Designing a minibinder against a Roadblock/LC7 domain-containing protein

The target was a Roadblock/LC7 domain-containing protein from Comamonadaceae.

Target sequence: MTTVEAFIYQLAAFPGVEGCALVDADTGMAWHHAGSMPDMEQIGEASIEFWRVHKRLSSHFRDFGNFNSSAHSFANRVIALFPCSREPALVLVCVATKGNIDWVRWGEKLAGLKHALALPRDQHLAGG

Starting binder sequence: MSDLSKEELEALLNILEHFLFAVDMRMSEYKASPDPDSEETKKKLKQLEKEEDFLRSLIEEVEKAIEEAEEEEDED

Every structure and binding outcome here came from computational prediction, and none was measured in an experiment.

1. We began with glutamate in place of the binder's Asp24 and glutamine in place of its Glu52, which made for a better predicted binder. Asp24, on the first helix, had rested against the target's Trp103 and Val104. The longer glutamate kept those contacts and reached the backbone of Trp103 with a hydrogen bond, despite the like charge of the target's Asp102 nearby. Position 52, on the second helix, only grazed Val104 either way. The extra reach may have helped, though the two replacements were not separated. Both were carried forward.

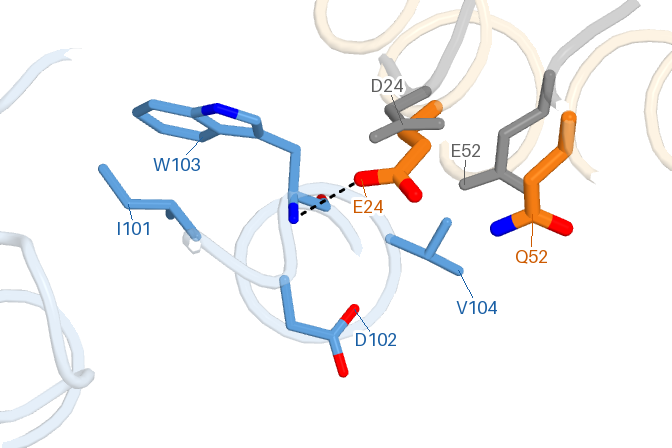
Glutamate in place of Asp24 and glutamine in place of Glu52, with old side chains in gray, new ones in orange, and the target's Asp102, Trp103 and Val104 in blue. Here and below, any dashes link polar atoms that lie close in one sampled model; the description keeps to bonds found in a majority of the models.

2. With aspartate in place of Glu24 and leucine in place of Gln52, the target was predicted to be bound far worse than by the best design so far. The candidate had no reliable placement, so its contacts could not be read. Shortening residue 24 probably cost the hydrogen bond, but the starting binder had managed with aspartate, so the leucine or the combination may have mattered.

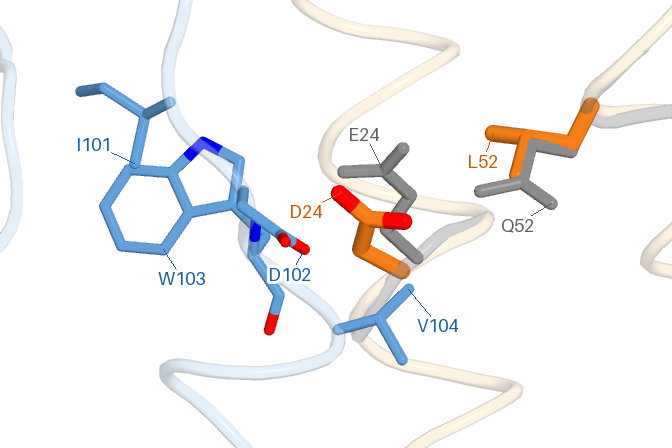
Aspartate in place of Glu24 and leucine in place of Gln52, overlaid on the earlier pose near the target's Trp103 and Val104.

3. Once the binder acquired histidine in place of Ser28 and threonine in place of Glu29, the modelled complex was far less stable, and its arrangement uncertain. Ser28 had sat against Val104 and Gly107 on the target's helix, while Glu29 only brushed the target's Asn68. Glycine lets a neighboring helix come very close, so a histidine ring plausibly lacked room, although the threonine could have contributed.

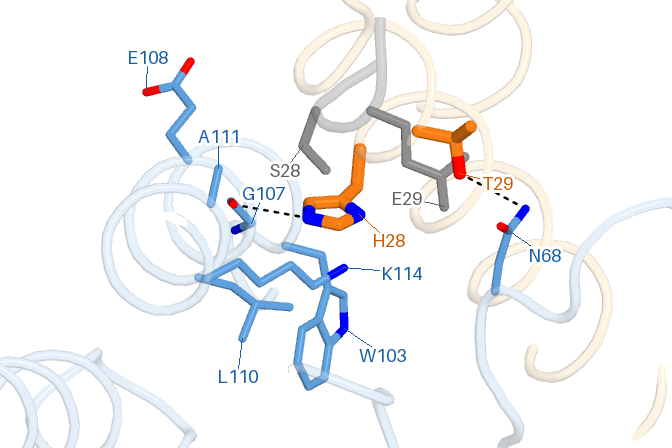
Histidine in place of Ser28 and threonine in place of Glu29, with the target's Asn68, Gly107 and Ala111.

4. For glycine in place of both Glu29 and Ala32, the predicted change in binding was a large decrease. No dependable pose emerged. The old side chains had only skimmed the target's Asn68 and Ala111, respectively, so lost contacts explained little. Glycine makes a backbone flexible, and two of them about a turn apart may have loosened the binder's first helix.

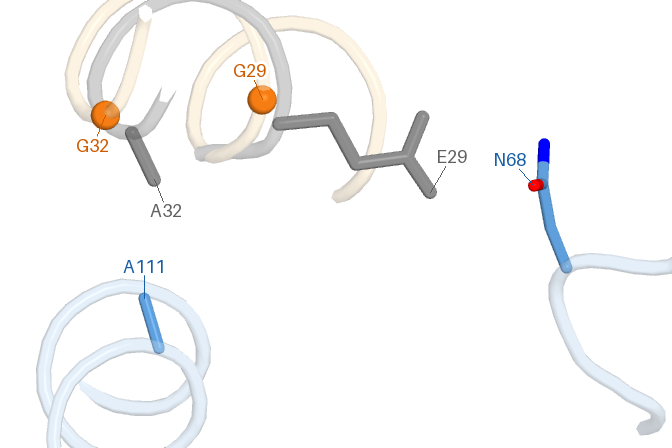
Glycine in place of Glu29 and Ala32, beside the target's Asn68 and Ala111.

5. Leucine in place of Phe21, with aspartate in place of Glu24, gave far weaker predicted binding than the best design so far. Both original residues had leaned on the target's Trp103, and this candidate could not be positioned with confidence. Trimming an aromatic ring and a long polar side chain together may have left that tryptophan poorly covered.

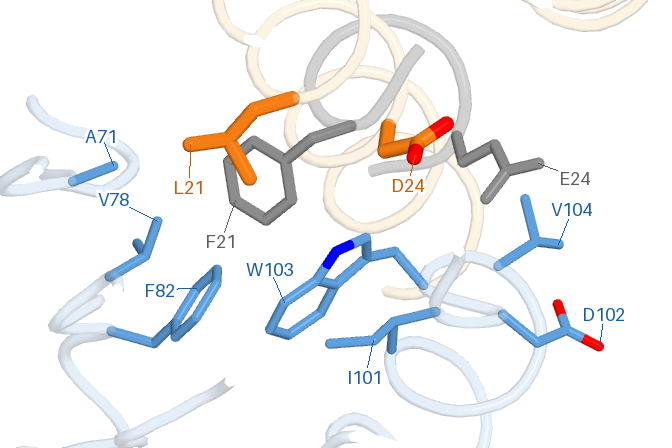
Leucine in place of Phe21 and aspartate in place of Glu24, with the target's Phe82, Trp103 and Val104.

6. Phenylalanine in place of Met25 made for a far worse predicted binder, with no trustworthy pose. This replacement came alone, so the effect belonged to position 25. Methionine had nestled among the target's Phe82, Trp103 and Gly107. Both side chains are hydrophobic, which suggested a problem of shape: a slender, flexible chain can follow a recess that a rigid ring cannot.

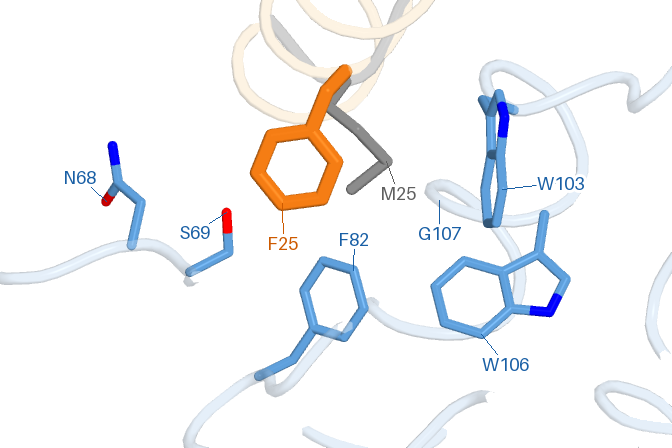
Phenylalanine in place of Met25, overlaid on the earlier pose among the target's Phe82, Trp103, Trp106 and Gly107.

7. With lysine in place of both Phe21 and Ser28, the target was expected to be bound far worse. The prediction settled on no clear arrangement. One lysine put a charge where the binder's ring had met the target's Trp103, and the other put a long chain where little serine had faced Val104 and Gly107. Either could have been enough.

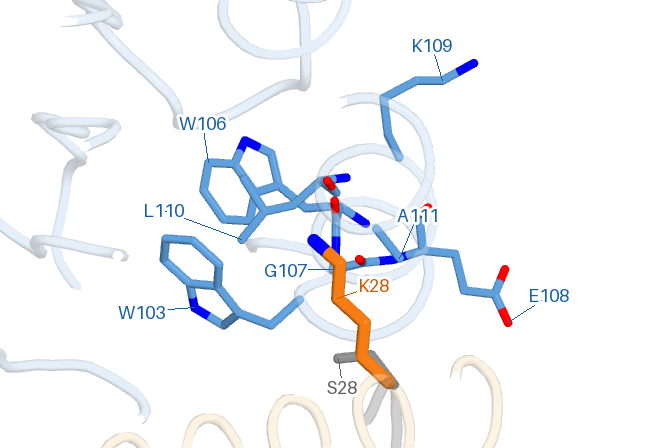
Lysine in place of Ser28, overlaid on the earlier pose near the target's Trp103 and Gly107.

8. Glutamate in place of Lys31 and asparagine in place of Glu63 left the modelled complex far less stable, with its geometry in doubt. Lys31 had lain against the target's Val104 and Glu108, forming a salt bridge with the latter, whereas Glu63, on the second helix, hardly reached the target's Asn100. Turning attraction into repulsion beside Glu108 seemed the likelier cause, though it was not tested alone.

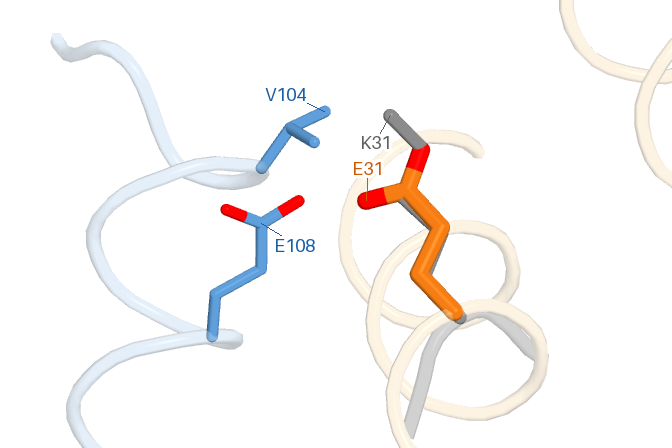
Glutamate in place of Lys31, with the target's Val104 and Glu108.

9. For methionine in place of His18 and alanine in place of Ser28, the predicted change in binding was an increase. His18 had made no lasting contact, and methionine now lightly touched Ala71 and Val78 on the target's strands. Ala28 met the target's Val104 and Gly107 just as serine had. Alanine is small, nonpolar and favorable in helices, which probably suited that close approach, but the credit could not be divided. Both replacements were kept.

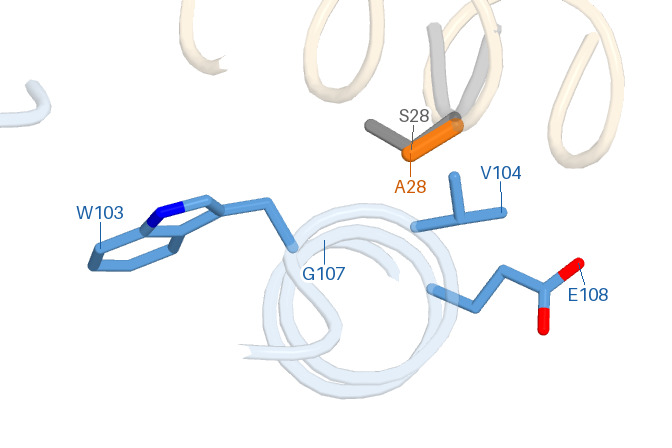
Alanine in place of Ser28, facing the target's Val104 and Gly107.

10. Isoleucine in place of both Phe21 and Met27 gave far weaker computed binding than the best design so far, and no credible pose. Phe21 had lain against the target's Phe82 and Trp103, and Met27 against its Val104. Isoleucine preserved hydrophobicity, but it branches close to the backbone and may have matched neither the ring's broad face nor the methionine's reach.

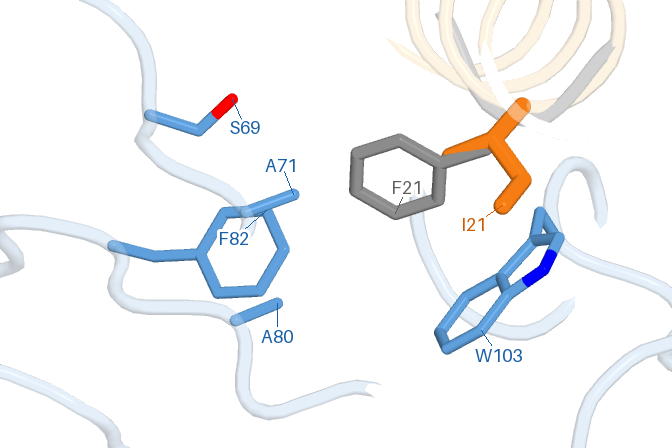
Isoleucine in place of Phe21, overlaid on the earlier pose near the target's Phe82 and Trp103.

11. Alanine in place of Glu24 and glycine in place of Ala32 made for a far worse predicted binder, whose position was unresolved. Alanine could offer neither glutamate's hydrogen bond nor much of its contact with the target's Trp103 and Val104. Glycine removed the methyl group near the target's Ala111 and may also have weakened the binder's helix.

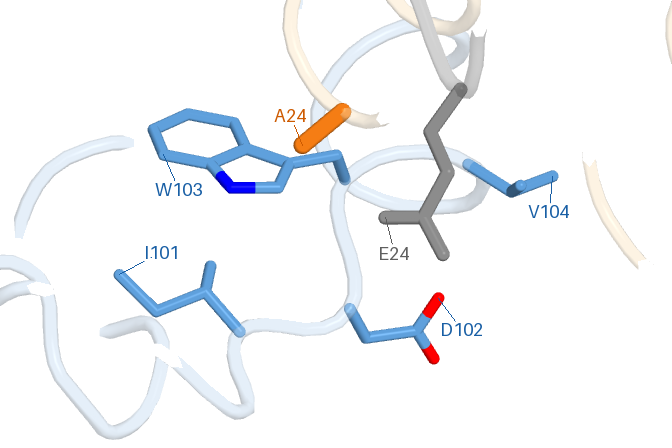
Alanine in place of Glu24, with the target's Asp102, Trp103 and Val104.

12. With threonine in place of Ala32, the target was predicted to be bound better than by the best design so far. Alanine had scarcely reached the target's Ala111, whereas threonine settled against both Ala111 and Glu108. The binder's Lys31 stopped resting against Glu108, but filling the gap at position 32 apparently outweighed that loss. The threonine was carried forward.

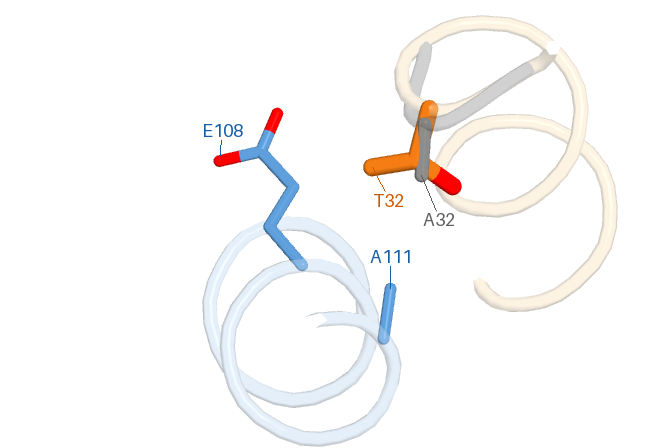
Threonine in place of Ala32, beside the target's Glu108 and Ala111.

13. Once the binder acquired aspartate in place of Asn14 and tyrosine in place of Glu17, the modelled complex was more stable. Both first-helix positions faced a loop of the target. Asn14 had touched and hydrogen-bonded to its Lys98, and aspartate formed a salt bridge there instead. Glu17 had contacted Gly99, and the broader tyrosine covered Asn100 as well. Charge pairing, wider coverage or both may have helped, and the pair was kept.

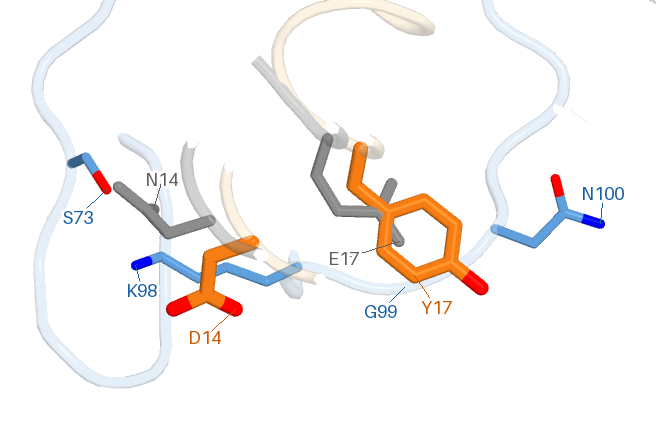
Aspartate in place of Asn14 and tyrosine in place of Glu17, with the target's Lys98, Gly99 and Asn100.

14. For glutamine in place of Glu8 and valine in place of Leu12, the predicted change in binding was essentially none. These positions, early in the binder's first helix, made no sustained contact with the target before or after, which probably explained the tolerance. Neither replacement was adopted.

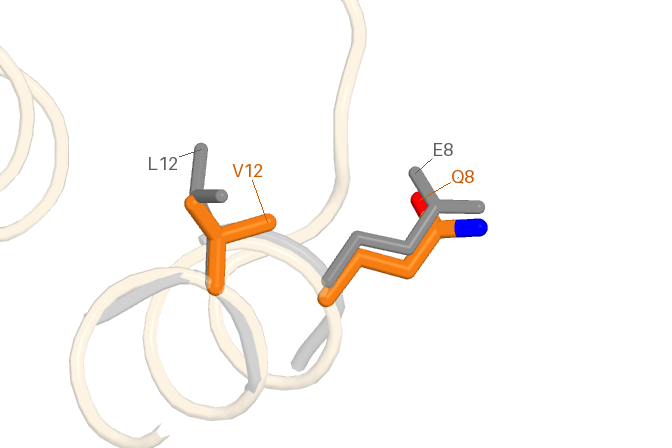
Glutamine in place of Glu8 and valine in place of Leu12, with no target residue close enough to show.

15. Glutamate in place of Arg26 was about equivalent to the best design so far in predicted binding. Although it sat between the binder's interface residues Met25 and Met27, position 26 did not steadily engage the target with either side chain. That was presumably why even a charge reversal mattered little. Arginine stayed.

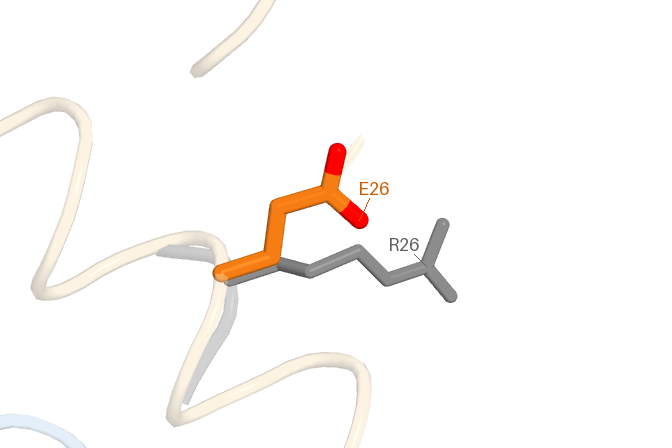
Glutamate in place of Arg26, with no target residue near enough to be drawn.

16. Glutamine in place of Glu24 made for an essentially unchanged predicted binder. It kept the contacts with the target's Trp103 and Val104, shedding both the backbone hydrogen bond and the like charge beside Asp102. Elsewhere, the binder's Asp14 came to rest against the target's Lys98. Gains and losses may have cancelled, or side-chain length may have mattered more than that hydrogen bond. Glutamate was retained.

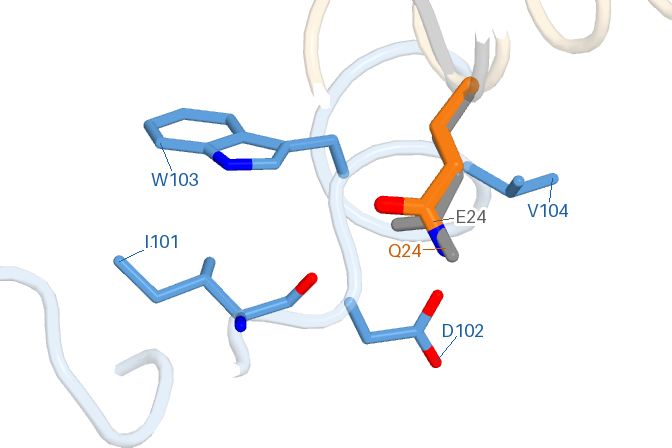
Glutamine in place of Glu24, with the target's Asp102, Trp103 and Val104.

17. With lysine in place of Arg56, the target was expected to be bound about as well as before. In the starting binder, this second-helix arginine had hydrogen-bonded to the target's Asn100, but by now it had no persistent contact, and lysine made none either. There was apparently little to lose, and arginine remained.

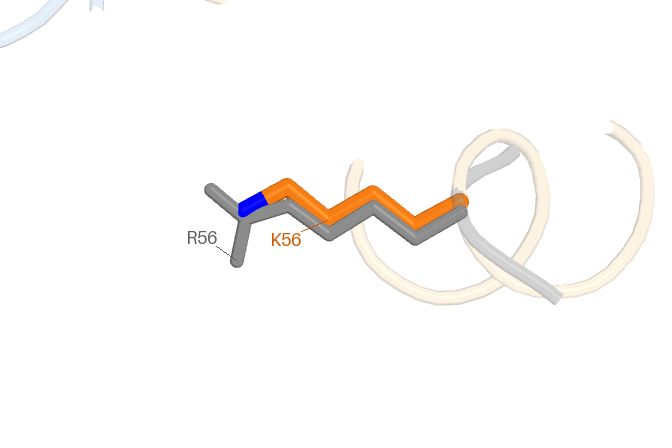
Lysine in place of Arg56, with no target residue within drawing distance.

The best design overall was candidate 13, which had accumulated Asp14, Tyr17, Met18, Glu24, Ala28, Thr32 and Gln52. It was predicted to bind far better than the starting binder, with a confidently modelled interface.

Final binder sequence: MSDLSKEELEALLDILYMFLFAVEMRMAEYKTSPDPDSEETKKKLKQLEKEQDFLRSLIEEVEKAIEEAEEEEDED

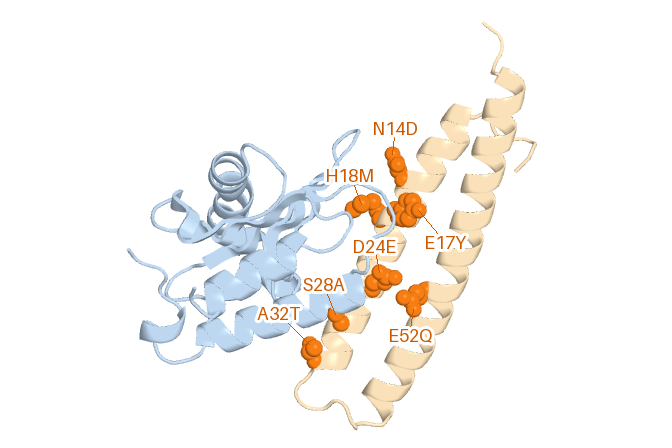
The whole final complex, with the target in pale blue, the binder in pale orange, and side chains that differ from the start as orange spheres.

So what did this target want? The predictions favored an interface carried by the binder's first helix, with a hydrophobic center. There, aromatic Phe21 met the target's Phe82 and Trp103, while flexible Met25 fitted among Phe82, Trp103, Trp106 and Gly107. Position 24 did best with a long polar side chain, glutamate or glutamine, across Trp103 and Val104. Met27 and Lys31 flanked the target's Val104, and position 28 suited a small residue, alanine or serine, opposite Gly107. At one end, Thr32 filled the space by the target's Glu108 and Ala111. At the other, the predictions favored acidic Asp14 facing the target's Lys98, together with aromatic Tyr17 over Gly99 and Asn100.

The clearest thing the predictions disfavored was phenylalanine at binder position 25. They also argued against losing the ring at 21, shortening 24, isoleucine at 27, bulk at 28, a negative charge at 31, and glycine at 29 or 32, though each of those warnings came from paired replacements. Positions 8, 12, 26 and 56 tolerated the changes tried, with no predicted gain.